# An antibody Fv against the helical surface of FliT

The binder covers a patch of FliT, a flagellar protein from Pseudomonadota, made of two helical stretches and a short loop. The first helix presents an arginine and a glutamine before turning into a loop that carries a glutamate. The second offers another arginine beside a small hydrophobic surface.

Target sequence: MTSNEMLSTYEALSELTSTMLAAARQGEWDEVASLEARCRDHIGNLQQSGPIALDEREQRAKIAIVRAILQNDARIRALAEPRLHELQQRLSHTRQGQRGMKAYHAHRL

Starting Fv: VH: EVQLVQSGAEVKKPGASVKVSCKASGYTETGYFIYWVRQAPGQGLEWIGEIFTQDGSSNFNEKFKSRATLTVDTSTSTAYLELSSLRSEDTAVYYCARLQQYKYWGQGTLVTVSS VL: DIQMTQSPSSLSASVGDRVTITCKASQNVYKSLAWFQQKPGKAPKGLIRSTGKLESGVPSRFSGSGSGTDFTLTISSLQPEDFATYYCQQLLSTPYTFGQGTKVEIK

Folding the sequences together gives this model.
Amino acid sequence: MTSNEMLSTYEALSELTSTMLAAARQGEWDEVASLEARCRDHIGNLQQSGPIALDEREQRAKIAIVRAILQNDARIRALAEPRLHELQQRLSHTRQGQRGMKAYHAHRL
Amino acid sequence: EVQLVQSGAEVKKPGASVKVSCKASGYTETGYFIYWVRQAPGQGLEWIGEIFTQDGSSNFNEKFKSRATLTVDTSTSTAYLELSSLRSEDTAVYYCARLQQYKYWGQGTLVTVSS
Amino acid sequence: DIQMTQSPSSLSASVGDRVTITCKASQNVYKSLAWFQQKPGKAPKGLIRSTGKLESGVPSRFSGSGSGTDFTLTISSLQPEDFATYYCQQLLSTPYTFGQGTKVEIK
């Protein structure tokens, strides 16, 4: 993976996480789950990549993108946590929605 | 049921600042967004920014970013919008609203900026 | 910024009429679109979230549809209390822009 490909992957994660937050704000937990699965693919690619040298500009860009991702992650988790118990009561009715919130809680970025 | 009660009307001169409060009545989750929206006389709605009550982080419409500050006092469940360097075009009704419960908004605060 | 364009800007209709208001986004907002009602002298009130999900207490005559860039608010049988200005808002990315509004008046 090149440095450009790494930064593009972080940018894709940022877009996905922003879209996830928008979905979470509107209670669309099935959509959050779908978007989180796409995040896992990108995270897997980053984890399989060896160390990649970044210049000072590229490193600043990466740090800014990662901060945005982590901020959105924290907000999504805060929105999800109060609803987990409610969804457990509806396990037989809304399994996909529950899986989305459980998967997001399990995948701490 | 959550209610949002805003501070009273303000009259300001150009160049001054205004601070509008938005008190949530008694009911709080661990974290939620407070939106700020304004409406000039006879005009549509304009989103100003938001604050997340759990960590105090804010996002702004770029138009307001240099002049607006959003804060939250969690001990009183009160959010604040401060807008500085006021101009006549800032004359508007300012609303707060909770994300996830857009059904209810604050009653609005008229801010009049005139010389 | 994502621009939101509503049409029409105003309309006149009779009680019982079916009313349709459209909202177009300048780029894909997926389903992150809300509708609001505002009566004269009052704060806006949320009607619909996520394109088509009614807020609690909103009458079933209100419905929303669409995705991506093209969205519609429908009032199936207009009632006297439905005279208002209606706004769409995208909630995908900041700034969370509104449409310019659609004023619904009784004939």

Residues are numbered sequentially along each chain, not by an antibody convention. All the structures and effects described here come from computation rather than measurement.

At the start, FliT Arg25 is surrounded by heavy-chain Phe33, Tyr35, Glu50 and Leu99 and by light-chain Tyr96. Heavy-chain Phe33, Phe52 and Ser57 meet FliT Arg75, while light-chain Arg49, Ser50 and Lys53 cover FliT Gln26 and Glu28. Each round makes one substitution in the working design, the best so far, and is compared with it.

## CDR-L2 and the base of CDR-H3

In the first round, light-chain T51K is predicted to leave binding essentially unchanged. Although the position lies in CDR-L2, neither threonine nor lysine makes a steady contact with FliT, so the added charge has no apparent partner. Thr51 stays.

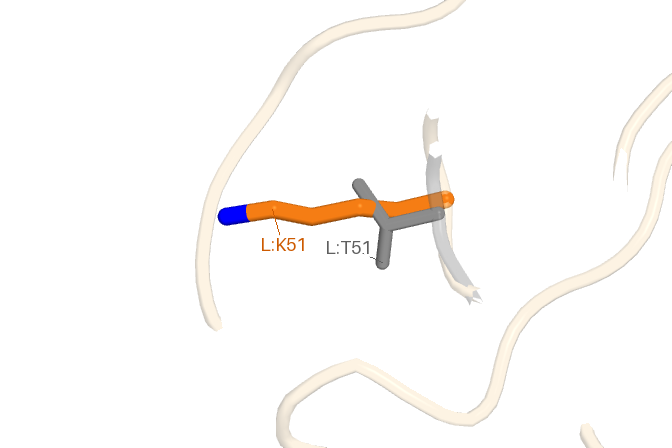
Light-chain T51K has no FliT residue near enough to draw; in the close-ups, the old side chain is gray, the new one orange and target residues blue. Here and below, any dashes link polar atoms that lie close in one sampled model; only those that persist from model to model count as bonds in the text.

Heavy-chain L99D, in CDR-H3, is predicted to stabilize the complex. Leucine only packs against FliT Arg25, whereas aspartate keeps that packing and adds a salt bridge. A carboxylate beside the guanidinium group plausibly accounts for the gain. Elsewhere, heavy-chain Asp55 pairs with FliT Arg75, while heavy-chain Phe52 leaves FliT Ala78 and light-chain Ser50 loses its backbone hydrogen bond to FliT Gln26. L99D enters the working design.

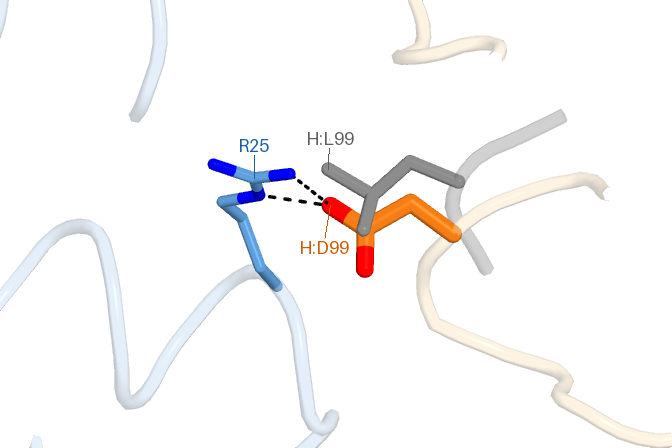
Heavy-chain L99D is shown with FliT Arg25.

Light-chain K53R is computed to be neutral. Lysine packs against FliT Glu28 and forms a salt bridge with it. Arginine preserves the bridge but trades the packing for a hydrogen bond to the backbone of FliT Gly27. Either cation seems to serve, and Lys53 is retained.

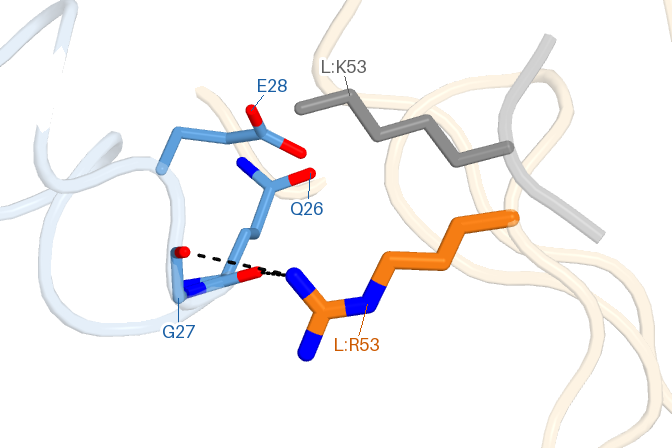
Light-chain K53R is shown with FliT Gln26, Gly27 and Glu28.

## The surroundings of FliT Leu79 and Arg25

With heavy-chain Y32R, predicted binding hardly moves. The CDR-H1 tyrosine only grazes FliT Leu79, while arginine lies against both Leu79 and Pro82. Heavy-chain Glu29 loses its own contact with that proline, so the change may simply redistribute peripheral packing. The substitution is not kept.

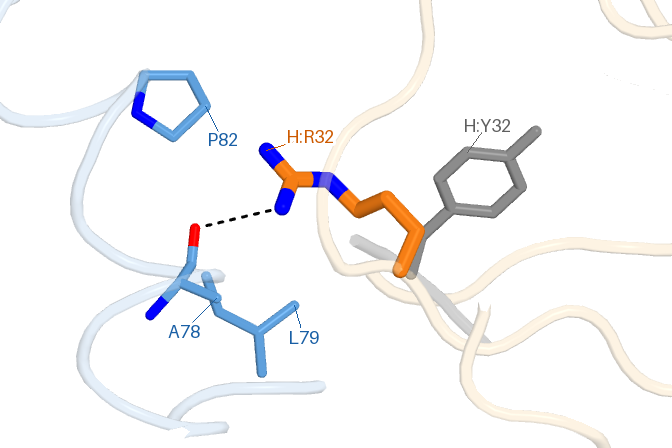
Heavy-chain Y32R is shown with FliT Ala78, Leu79 and Pro82.

Heavy-chain D99A is predicted to impair binding. Alanine scarcely reaches FliT Arg25, giving up both the packing and the salt bridge of aspartate, and the bridge from heavy-chain Asp55 to FliT Arg75 also disappears. Aspartate thus outperforms both a larger and a smaller nonpolar residue, which suggests that its charge matters. Asp99 remains.

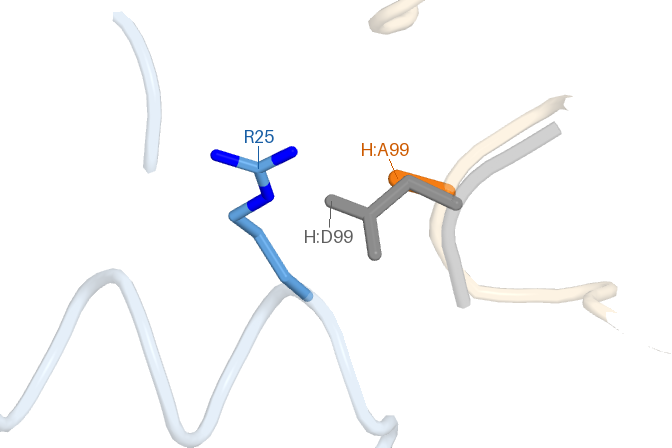
Heavy-chain D99A is shown with FliT Arg25.

The next round, light-chain Y96L in CDR-L3, is computed to be favorable. Tyrosine packs on FliT Arg25 and hydrogen-bonds to it, while leucine makes only glancing contact, so the local contacts do not explain the result. The heavy chain adjusts, however: Tyr35 gains a hydrogen bond to FliT Arg25, Phe33 packs on FliT Leu79, and Phe52 returns to FliT Ala78. Against that, heavy-chain Asp55 and Asp99 lose their salt bridges, and Gln100 loses its packing on FliT Arg25. Removing the bulky ring may let the heavy-chain aromatics seat better. Y96L is carried forward alongside L99D.

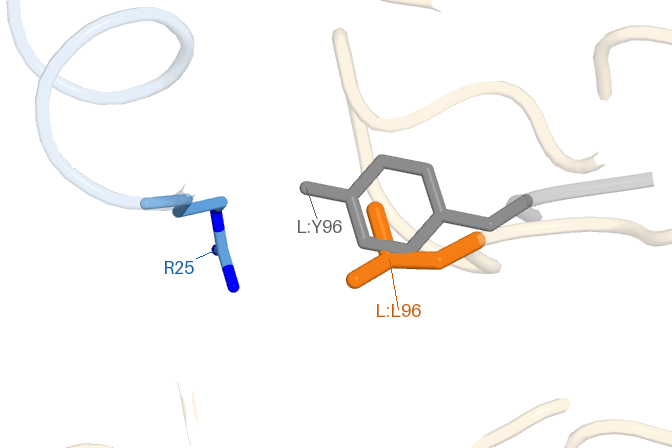
Light-chain Y96L is shown with FliT Arg25.

## CDR-H1 and the light-chain framework

Heavy-chain G31F makes little difference to the predicted stability of the complex. Glycine brushes FliT Ala78 and Leu79, and phenylalanine packs properly on Ala78. Meanwhile heavy-chain Phe33 comes away from FliT Leu21, perhaps cancelling the benefit. Gly31 stays.

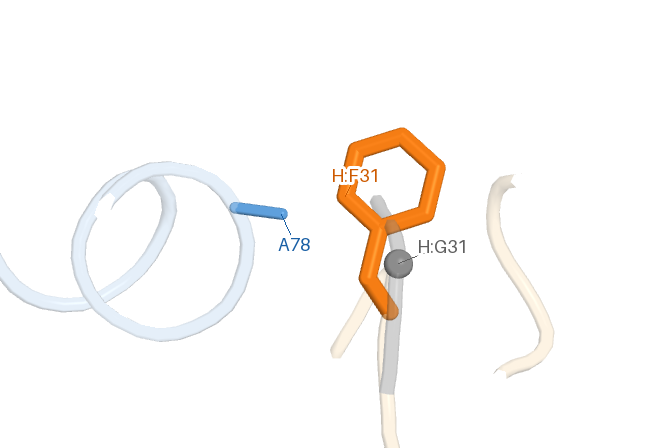
Heavy-chain G31F is shown with FliT Ala78.

For light-chain R49L, the computed effect is again neutral. This framework arginine hydrogen-bonds to the backbone of FliT Gln26 and forms a salt bridge with Glu28, whereas leucine simply packs on Gln26. Other contacts shift as well: heavy-chain Gln100 and Tyr102 pick up contacts with FliT Arg25, and light-chain Ser32 with Gln26, while heavy-chain Phe33 and Phe52 leave FliT Leu79. The arginine's polar contacts appear replaceable, but the working design keeps it.

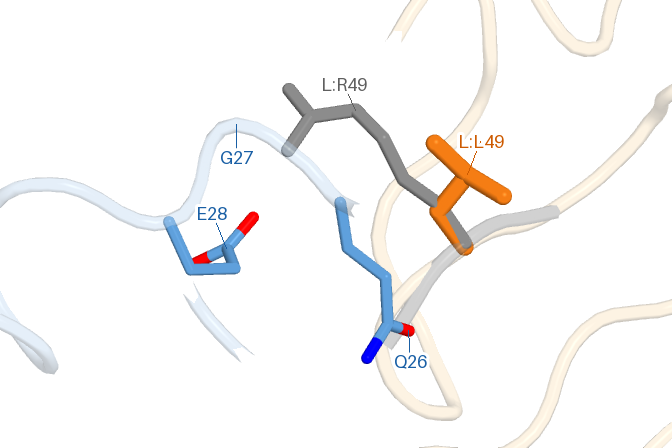
Light-chain R49L is shown with FliT Gln26, Gly27 and Glu28.

Heavy-chain I34S is predicted neither to improve nor to impair binding. Neither residue has a lasting contact with FliT, so any influence is presumably indirect. Among the shifts nearby, heavy-chain Asp99 regains its salt bridge to FliT Arg25, while Tyr35 loses its hydrogen bond to the same arginine and Phe33 leaves FliT Leu79. The substitution is set aside.

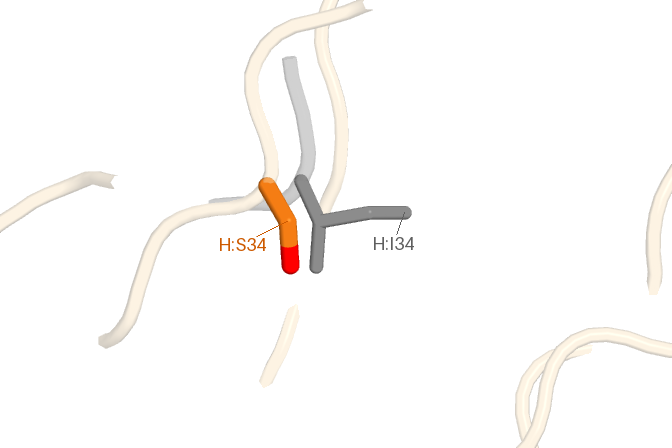
Heavy-chain I34S is shown with no FliT residue close enough to draw.

## The light-chain edge and the middle of CDR-H1

Light-chain S50K is predicted to destabilize the complex. This CDR-L2 serine packs against FliT Glu28 and hydrogen-bonds to it, while its backbone bonds to FliT Gln26. Lysine keeps the backbone interaction but reaches to FliT Glu31 for a salt bridge, abandoning Glu28. An ion pair at the end of a long, flexible side chain is apparently a poor exchange for the close fit of a small hydroxyl. Ser50 is retained.

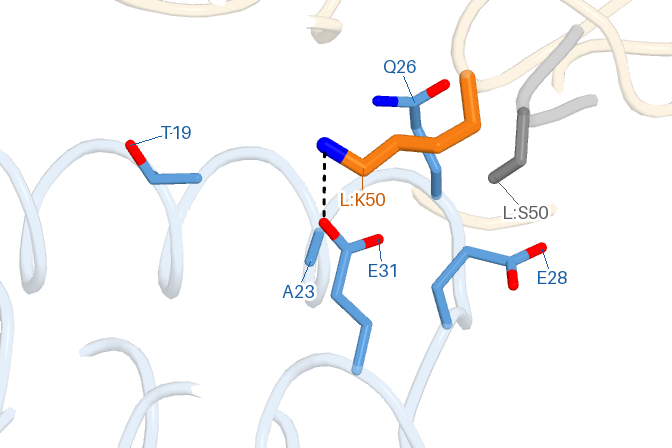
Light-chain S50K is shown with FliT Thr19, Ala23, Gln26, Glu28 and Glu31.

Predicted binding stays about level with light-chain S32Y, in CDR-L1. Serine lightly contacts FliT Ala22 and Gln26, whereas tyrosine lies along the first helix against Thr19, Ala22 and Ala23. Light-chain Lys31 also gains a salt bridge to FliT Glu28. The contacts do not reveal why this broader coverage brings no gain, and it is not adopted.

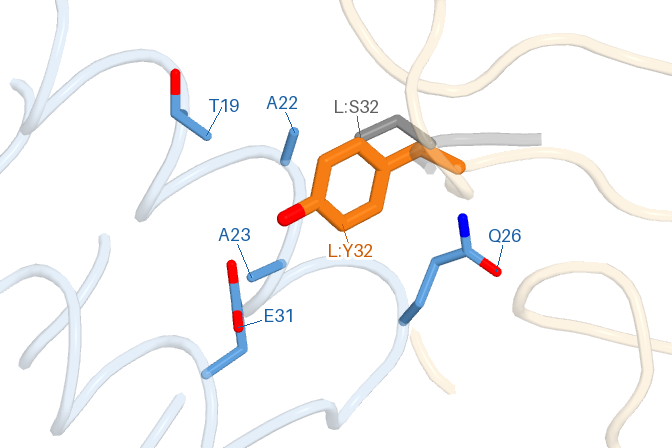
Light-chain S32Y is shown with FliT Thr19, Ala22, Ala23, Gln26 and Glu31.

Heavy-chain F33T is computed to be unfavorable. The phenylalanine spans both FliT helices, packing on Leu21 and Arg25 in one and on Arg75 and Leu79 in the other. Threonine keeps only marginal contact with the latter pair. Across the interface, light-chain Arg49 and Ser50 lose hydrogen bonds to FliT Gln26 and Glu28, respectively. A broad ring suits this bed of leucines and arginine side chains, and it probably steadies the whole Fv. Phe33 stays.

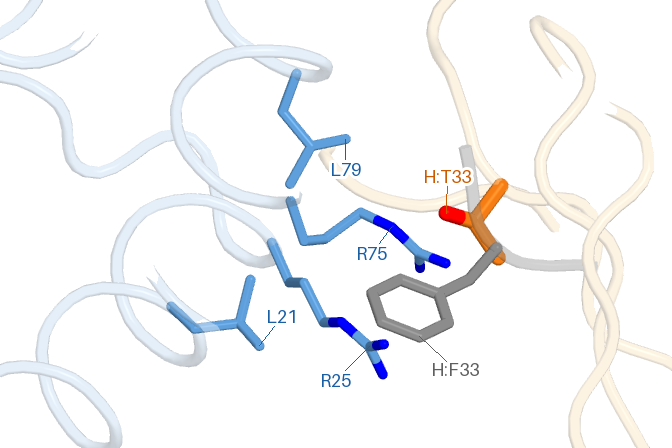
Heavy-chain F33T is shown with FliT Leu21, Arg25, Arg75 and Leu79.

## The second FliT helix and CDR-L3

Heavy-chain S57E, in CDR-H2, is predicted to improve binding. Serine hydrogen-bonds to FliT Arg75, and glutamate does so through its backbone. The salt bridge that appears belongs not to the new carboxylate but to heavy-chain Asp55, which pairs with FliT Arg75 again. A more negative loop may attract this basic part of the target and favor that pairing. S57E joins the working design.

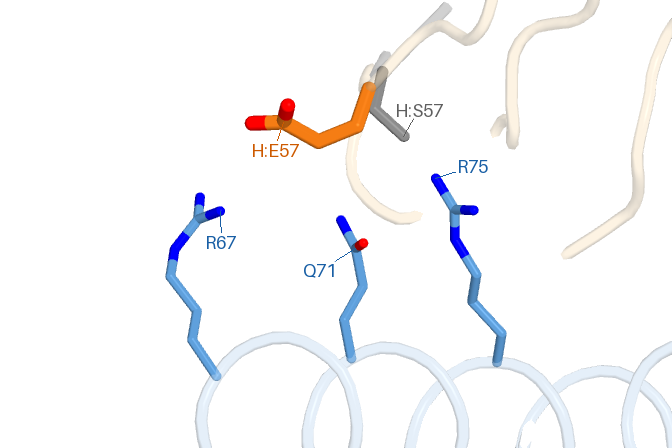
Heavy-chain S57E is shown with FliT Arg67, Gln71 and Arg75.

The charge reversal heavy-chain E29R is computed to have little effect. Glutamate at this CDR-H1 position has no steady target contact in the working design, while arginine packs on FliT Leu79 and Pro82. As with heavy-chain Y32R, covering this rim seems to contribute little. Glu29 remains.

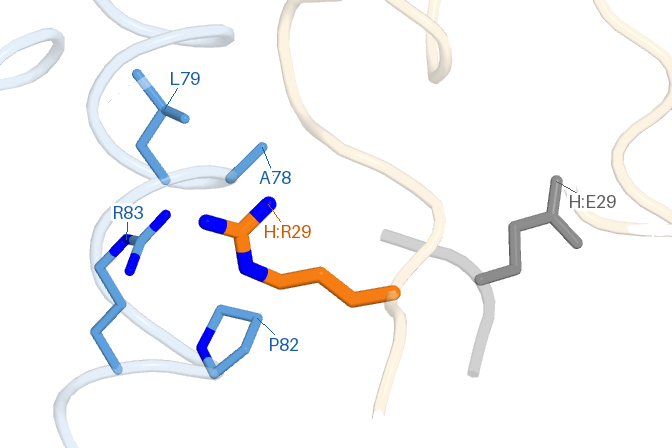
Heavy-chain E29R is shown with FliT Ala78, Leu79, Pro82 and Arg83.

Light-chain L91I leaves the complex about as stable as before, by prediction. The CDR-L3 leucine packs on FliT Gln26, and isoleucine touches both Gln26 and Arg25. The two isomers appear to fill the space about equally well, and Leu91 is kept.

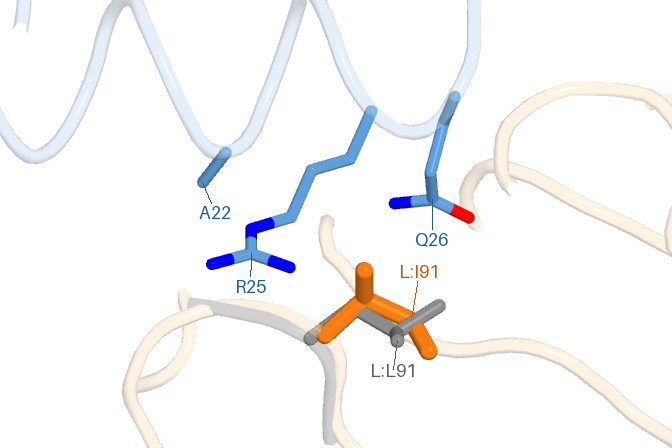
Light-chain L91I is shown with FliT Ala22, Arg25 and Gln26.

## The interface as a whole

The best design combines heavy-chain L99D+S57E with light-chain Y96L. It is predicted to bind far better than the starting Fv, although the modelled interface carries only moderate confidence.

Final Fv: VH: EVQLVQSGAEVKKPGASVKVSCKASGYTETGYFIYWVRQAPGQGLEWIGEIFTQDGESNFNEKFKSRATLTVDTSTSTAYLELSSLRSEDTAVYYCARDQQYKYWGQGTLVTVSS VL: DIQMTQSPSSLSASVGDRVTITCKASQNVYKSLAWFQQKPGKAPKGLIRSTGKLESGVPSRFSGSGSGTDFTLTISSLQPEDFATYYCQQLLSTPLTFGQGTKVEIK

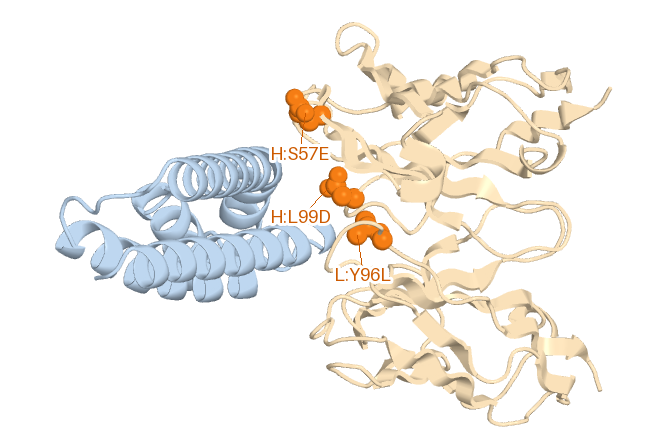
The final complex is shown with FliT in pale blue, the Fv in pale orange and the side chains that differ from the start as orange spheres.

The predictions favor an aromatic and acidic heavy-chain surface facing FliT Arg25 and Arg75. Heavy-chain Phe33 bridges the helices, and Phe52 covers FliT Arg75, Ala78 and Leu79. FliT Arg25 takes a salt bridge from heavy-chain Glu50, a hydrogen bond from Tyr35 and a backbone bond from Gln100, though these three positions and Phe52 are never varied. Aspartate is preferred at heavy-chain 99, even though it only packs on FliT Arg25 in the final model. Glutamate is preferred at heavy-chain 57, near the Asp55 bridge to FliT Arg75.

On the light chain, the predictions favor leucine over tyrosine at 96 and a small polar serine at 50, against FliT Gln26 and Glu28. Lysine or arginine suits 53, and leucine or isoleucine suits 91. The changes to avoid are shrinking heavy-chain Phe33, stripping the carboxylate from heavy-chain 99 and placing a long lysine at light-chain 50. Extra packing at the rim, whether near FliT Pro82 or along the first helix, offers no clear predicted gain.